# Designing a nanobody against a stress responsive alpha/beta barrel protein

The target is a stress responsive alpha/beta barrel protein from Lachnospiraceae.

Target sequence: MVKHIVLWKFQEQLDPQQRKEAGEKMREILEPLKEVIPGVISLRIETDSLDGSNRDVMLFGEYESEEALNNYAVHPAHVEAGKYVRSVTCERACFDYQVREG

Starting nanobody: QGQLVESGGGLVQPGGSLRLSCADAGDNFSYYYMAWYRQAPGKERELVARIKSDGSTDYADFVKGRFTISRDNAKSTLYLQMNSLKPEDTAMYYCAREVPTDWDDIRKTYWGQGTRVTVSA

Modelled complex:
Amino acid sequence: MVKHIVLWKFQEQLDPQQRKEAGEKMREILEPLKEVIPGVISLRIETDSLDGSNRDVMLFGEYESEEALNNYAVHPAHVEAGKYVRSVTCERACFDYQVREG
Amino acid sequence: QGQLVESGGGLVQPGGSLRLSCADAGDNFSYYYMAWYRQAPGKERELVARIKSDGSTDYADFVKGRFTISRDNAKSTLYLQMNSLKPEDTAMYYCAREVPTDWDDIRKTYWGQGTRVTVSA
Repeated sequence: MVKHIVLWKFQEQLDPQQRKEAGEKMREILEPLKEVIPGVISLRIETDSLDGSNRDVMLFGEYESEEALNNYAVHPAHVEAGKYVRSVTCERACFDYQVREG
Repeated sequence: QGQLVESGGGLVQPGGSLRLSCADAGDNFSYYYMAWYRQAPGKERELVARIKSDGSTDYADFVKGRFTISRDNAKSTLYLQMNSLKPEDTAMYYCAREVPTDWDDIRKTYWGQGTRVTVSA
């Protein structure tokens, strides 16, 4: 099992209401991808960061394998969703890891 | 998934042409970015050309219209047409299957074995 953590900031020009709407739309377009893309175990978007956070929105994903994560990354449904994500976010950080023994 | 096989390298005179091919036996070829890299002895591996899943292309500055990258998704094959070859193009050429991020950064690269190109009088 592979875990995928992505953190973003919202783009600076978005006001608080636009940020709320962007987070809701990111959830709507990304979380259902687990039903569409083979090998995806779970996808979760978190948007209500506490004031101490240096990022605004998080994706947490779980995948059957590294190959499943790579297929998710290039899958047309994910690529299409990414167009919206790029239009509202910046300063992406990513951490991927294997949870199995070894 | 070391399933990229390059062919078409060889010895050619300056000004000559070669066409490199890379067969990808992996699944979902059309989803991936594909690229050619090269490495001359004692130098670092460098990007030559990239073709994205939507068909758009990027070339290194040194290519300047001499090489053309293309892909045939039906045959799962990547190509590099190399024209007006120079001695400086002498290198091992590698096919690469690339997994982009949402920001078009490359998170994972799968490499072929390479095919040698030698340009010499």

The site is mostly helical, running from target E66 to R86, with additions from strand residues W8 and D96 and loop residue R92. Numbering is sequential along each chain and follows no antibody scheme. All structures and binding outcomes here are computed predictions, not measurements. Each trial modifies the best design so far, the incumbent.

Trial 1. The Y31M/V99F/P100L variant is predicted to underperform the starting design by a wide margin. Originally, binder Y31 in CDR1 rests against target V74, H75 and P76, while V99 and P100 in CDR3 meet target N70 and V74. The variant cannot be placed reliably, so its contacts offer no explanation.

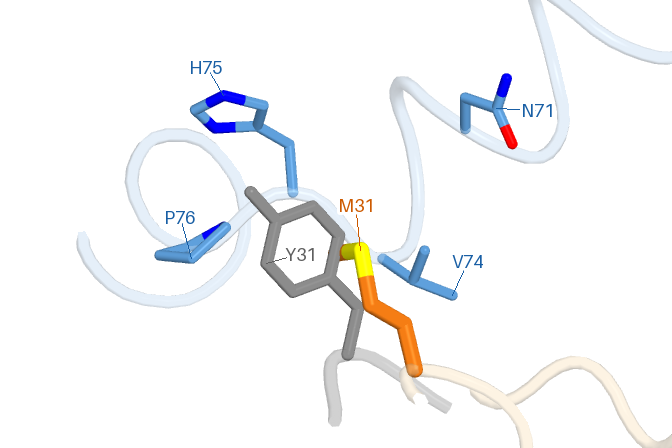
Y31M near target V74, H75 and P76, with the old side chain gray, the new one orange and target residues blue. Each close-up shows one of several predicted models, with close polar atoms joined by dashes; only those that persist from model to model count as bonds in the text.

Trial 2. Y31F/R107K/Y110F yields a binder expected to grip less firmly than the incumbent. The substitutions are conservative, but they alter binder R107, which forms a salt bridge with target D96, and strip the hydroxyl from Y110, which hydrogen-bonds to target N70. Those bonds may suffer, though the new pose is uncertain.

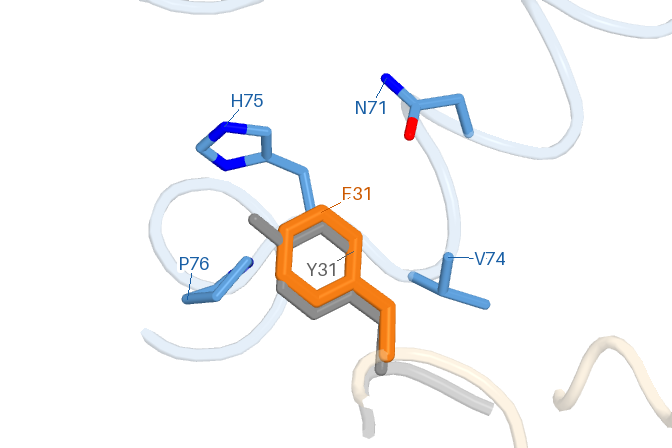
Y31F beside target V74, H75 and P76.

Trial 3. M34K/D102V/K108R leaves the modelled hold tighter, and this becomes the incumbent. Binder V102 keeps the backbone hydrogen bond to target R86 and settles against G82, where the absence of a side chain may suit a small hydrophobic neighbour. Binder R108 turns a glancing contact with target E66 into a salt bridge, and Y32 gains contacts with target N70 and N71. Position 34 stays off the interface. The credit cannot be apportioned.

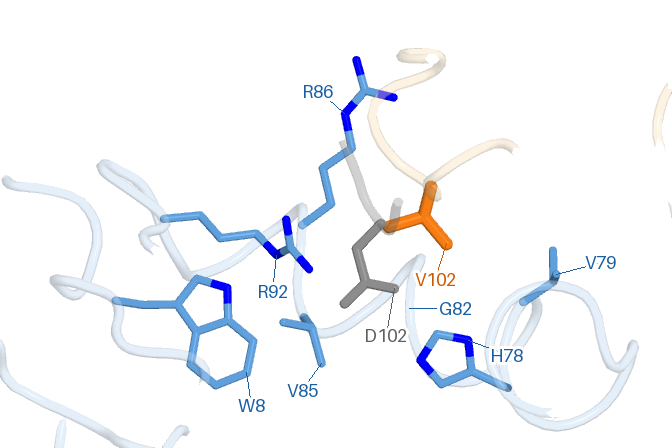
D102V among target V79, G82 and R86.

Trial 4. K34M/T101S/V102D probably impairs binding, according to the prediction. Binder positions 34 and 101 make no lasting contact before or after. D102 retains the backbone bond to target R86 but gives up the packing on G82, a plausible cost.

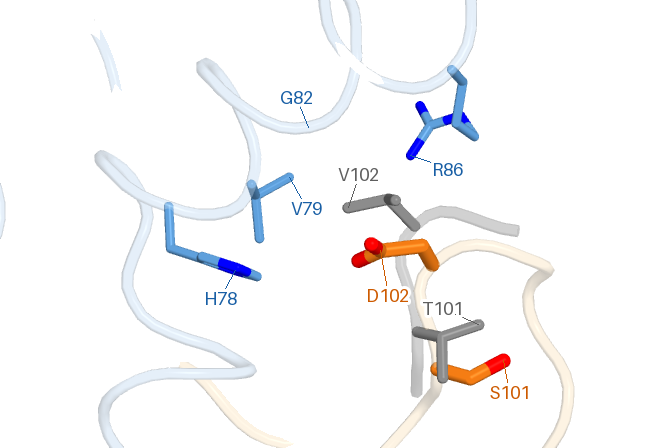
V102D and T101S near target H78, G82 and R86.

Trial 5. In the P100V/T101N/D104E variant, the predicted hold is stronger, and all three substitutions carry forward. The pose shifts, and two previously idle binder positions engage: N101 hydrogen-bonds to target H78 and the A73 backbone, while E104 bonds to H78 and forms a salt bridge with R92. Glutamate's extra methylene may supply the reach. These gains apparently outweigh fainter contact between binder V100 and target V74, and the loss of the R107 salt bridge and V102 packing.

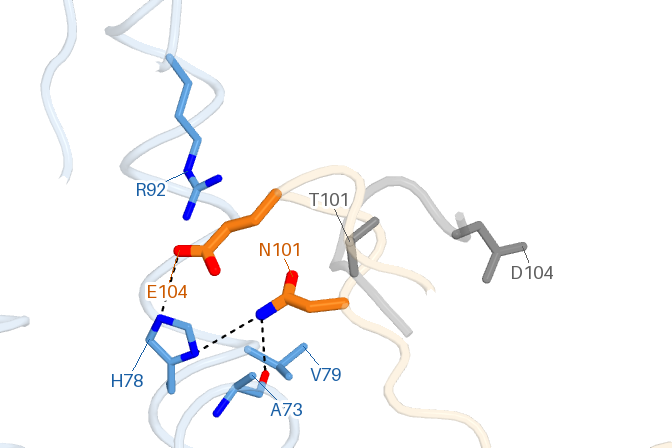
D104E and T101N near target A73, H78 and R92, with the old binder laid onto the new pose.

Trial 6. The K34M/N101S/V102D variant's computed binding falls far below the incumbent's. Binder S101, perhaps too short, loses both of asparagine's hydrogen bonds, and W103 trades target V79 and K83 for V85. The backbone bond from binder position 102 to target R86 survives.

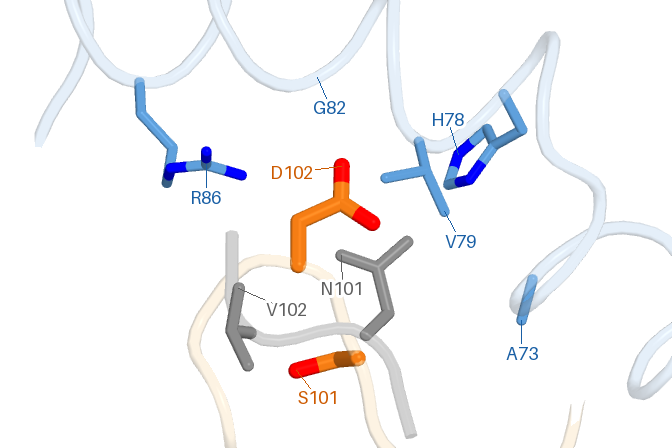
V102D and N101S near target A73, H78 and R86.

Trial 7. Y31L/V100D/E104G yields a binder predicted to grip far less firmly. In a shifted pose, binder G104 has no side chain to offer target H78 or R92, and L31 loses target H75. Binder D100 also brings a charge near the nonpolar target residues A73 and V74, which may add a penalty.

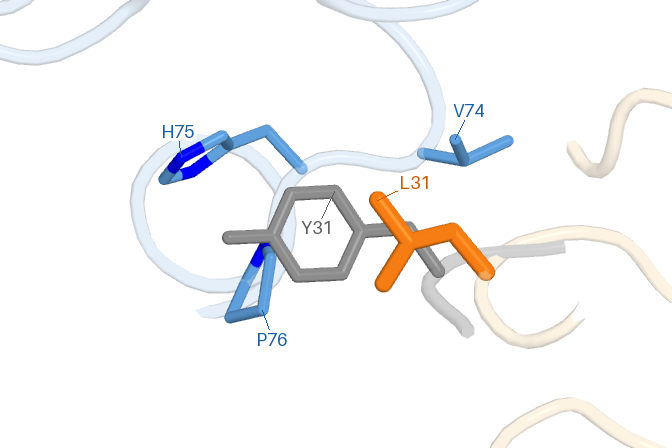
Y31L against target V74, H75 and P76.

Trial 8. Y31P/Y32K/V100L leaves the modelled hold far looser. Both CDR1 tyrosines go, including Y32, which lies against target N70, N71 and V74 and hydrogen-bonds to N71. Losing their broad rings is a likely cause, but no dependable pose is available to check.

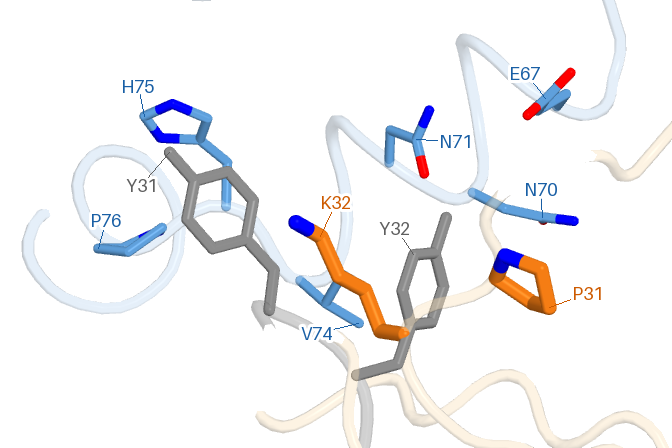
Y32K and Y31P near target N70, N71, V74 and P76.

Trial 9. Y31L/D105G/R107Y probably makes no difference to predicted binding. Binder L31 loses target H75, G105 forfeits a salt bridge with target R86, and Y107 only grazes target N70 and A73. Binder N101 also loses its hydrogen bonds. New packing, by V102 on target G82 and W103 on target V85 and R92, may compensate. The incumbent stays.

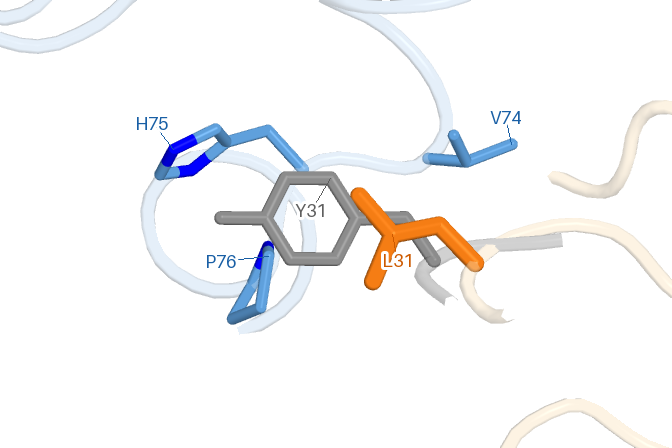
Y31L alongside target V74, H75 and P76.

Trial 10. In the N101I/W103E/R108G variant, the computed hold is much weaker. Binder W103 spans target V79, G82, K83 and R86, whereas glutamate reaches only R86 and seems a poor stand-in for the large ring. Binder I101 also exchanges hydrogen bonds for packing, and G108 loses a bond to target N70, so the blame may be shared.

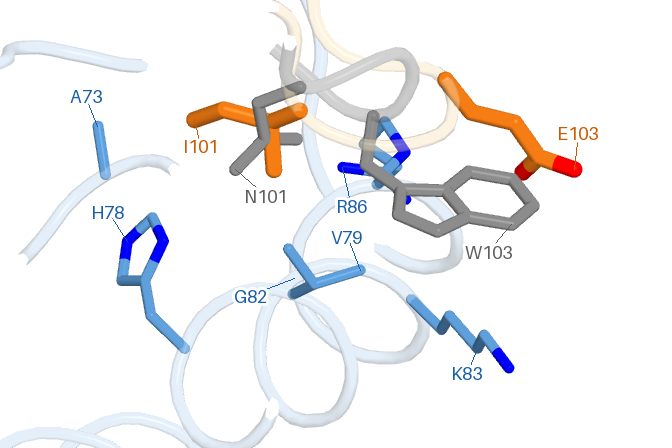
W103E and N101I near target H78, V79, K83 and R86.

Trial 11. The N101S/V102D/E104D variant is predicted to underperform the incumbent badly. Binder S101 and D104 both fall out of contact, and D102 loses the backbone bond to target R86. Aspartate preserves the charge at 104 yet misses target R92, suggesting that length matters too.

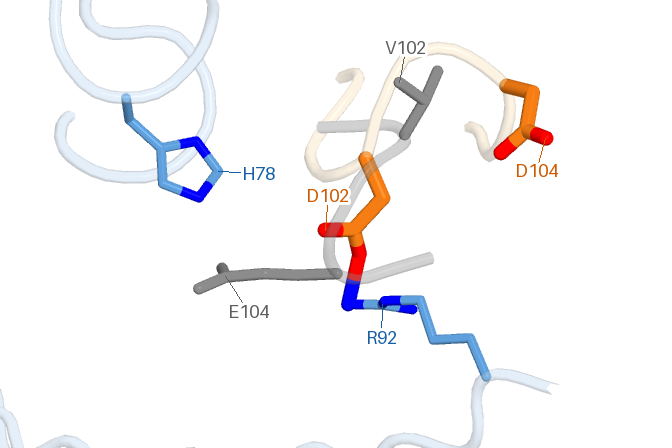
V102D and E104D near target H78 and R92, with the old binder laid onto the new pose.

Trial 12. D27Y/V99F/N101M yields a binder expected to grip much less firmly. Replacing binder D27 removes a like charge near target E67, but F99 adds bulk where valine meets target N70, and M101 lacks asparagine's hydrogen-bonding amide. The pose is too uncertain to separate these effects.

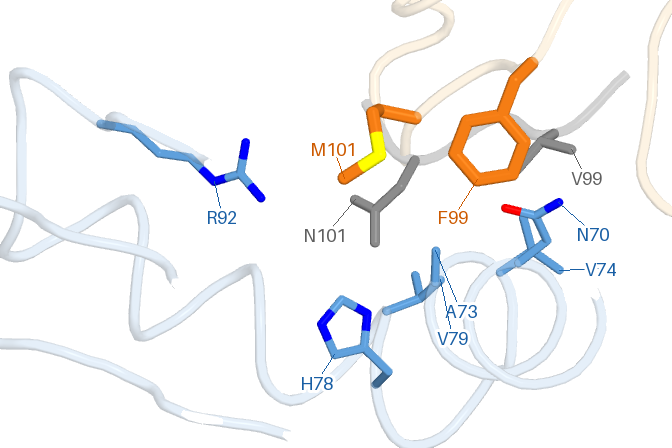
V99F and N101M near target N70, A73 and H78.

Trial 13. Y31R/Y32T/Y110D leaves the predicted hold much looser. The CDR1 rings covering target V74 disappear, and binder Y110, which hydrogen-bonds to target E66 and N70, becomes an acid that might repel E66. Without a trustworthy pose, both explanations are tentative.

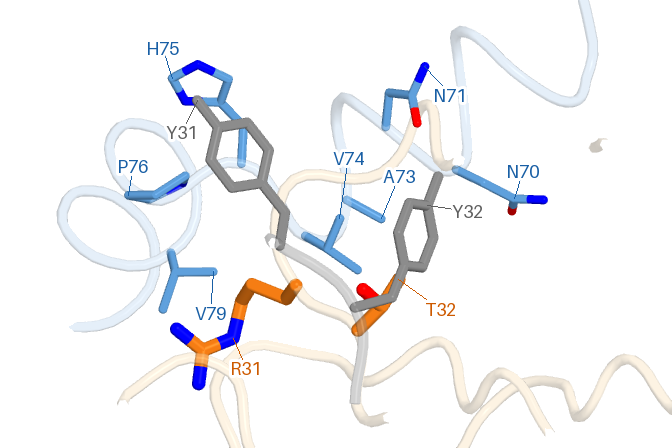
Y32T and Y31R near target N71, V74 and P76, with the variant laid onto the earlier design's pose.

Trial 14. K34M/N101P/V102E is predicted to impair binding severely. Binder P101 touches target A73 but cannot donate hydrogen bonds, E102 leans on target R86 without the backbone bond, and W103 leaves target V79 and G82. Salt bridges gained by binder R107 and R108, to target D96 and E66, apparently cannot compensate.

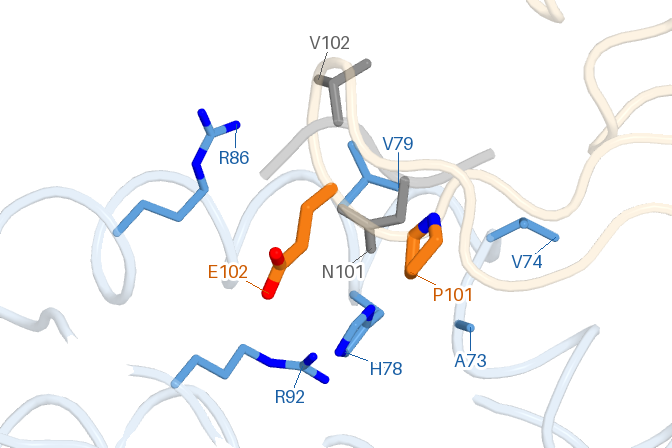
N101P and V102E near target A73, H78 and R86.

Trial 15. In the D105G/R107Y/Y110N variant, the modelled hold is stronger, making it the incumbent. The substituted residues' contacts do not explain this: G105 loses the salt bridge to target R86, N110 loses the bonds to target E66 and N70, and Y107 merely brushes target A73. Elsewhere, binder N101 loses its hydrogen bonds, while V102 gains packing on target G82 and R86, and W103 trades target V79 for V85. The loop may simply sit better. Trial 9 shares D105G/R107Y, so the difference lies in adding Y110N, keeping Y31, or both.

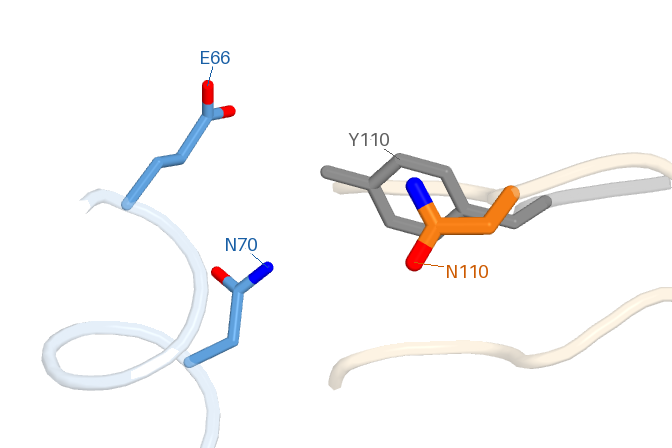
Y110N beside target E66 and N70.

Trial 16. The V100P/E104Y/Y107R variant's predicted binding trails the incumbent's by far. Binder R107 gains a salt bridge to target D96, but Y104 swaps the salt bridge with target R92 for a bond to its backbone. Binder P100 only skims target V74. Binder V102 and W103 both leave target G82, and the backbone bond to R86 breaks, suggesting a poorly seated loop.

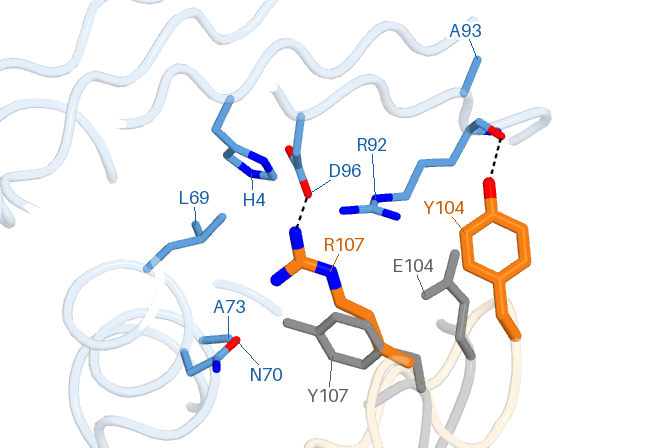
Y107R and E104Y near target L69, R92 and D96.

Trial 17. D27Q/Y31Q/Y32M yields a binder computed to grip far less firmly. Binder Q27 sheds the unfavourable charge and bonds to target E67 and N71. However, Q31 loses target H75 and P76, and M32 loses all contact with N71. The tyrosines appear to be worth more than the new bonds.

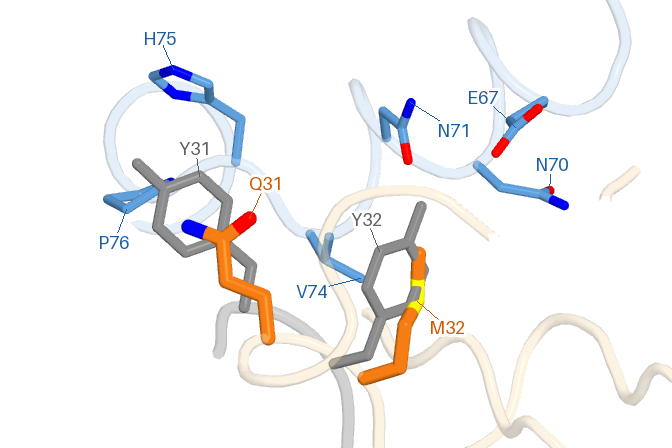
Y32M and Y31Q near target N71, V74, H75 and P76.

Trial 18. Y31L/V102D/E104P leaves the expected hold far looser. Binder D102 makes ample contact here, including a salt bridge with target R86. Yet P104 loses the bridge to target R92, L31 loses target H75, and W103 slips off target G82 and V85. One residue's gains evidently need not improve the whole interface.

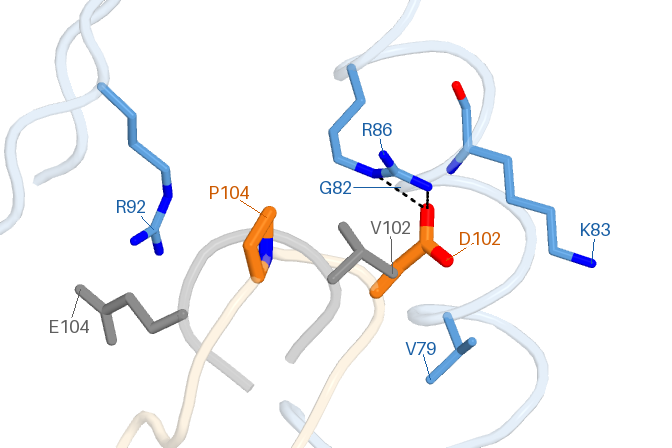
V102D and E104P near target G82, R86 and R92.

The best design overall comes from trial 15 and is predicted to bind far better than the start, with a confidently modelled interface. It combines the substitutions of trials 3, 5 and 15: M34K/P100V/T101N/D102V/D104E/D105G/R107Y/K108R/Y110N.

Final sequence: QGQLVESGGGLVQPGGSLRLSCADAGDNFSYYYKAWYRQAPGKERELVARIKSDGSTDYADFVKGRFTISRDNAKSTLYLQMNSLKPEDTAMYYCAREVVNVWEGIYRTNWGQGTRVTVSA

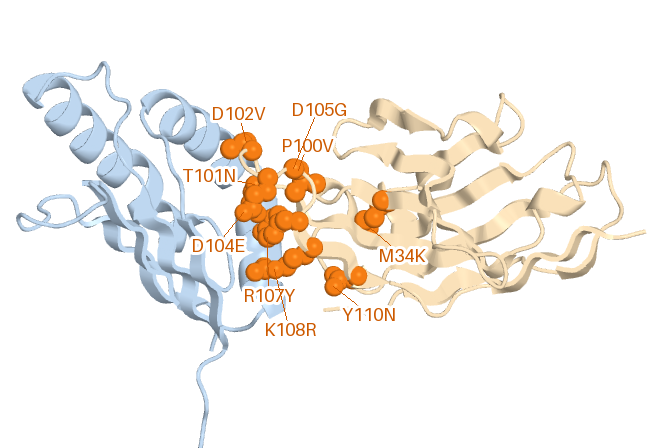
The final complex, with the target pale blue, the binder pale orange and the side chains that differ from the start as orange spheres.

Against this target, the predictions favor a binder with two anchors. In CDR1, tyrosines at 31 and 32 cover the target surface from N70 to P76, with Y32 hydrogen-bonding to N71, although leucine at 31 is tolerated in one combination. In CDR3, they favor a compact valine at 102 against target G82 and R86, a broad tryptophan at 103 across target W8, G82, V85, R86 and R92, and a glutamate at 104 long enough to pair with R92. Binder V99 and R108 add support at target N70, and R108 also pairs with target D96.

The predictions disfavor variants that remove both CDR1 tyrosines, put phenylalanine at 99, place an acid at 102 or 103, or replace E104. Variants replacing N101 also fare poorly, although its hydrogen bonds are absent from the final design. Because substitutions always come in groups, these preferences are inferences, but they suggest preserving the packing of the two anchors ahead of adding salt bridges elsewhere.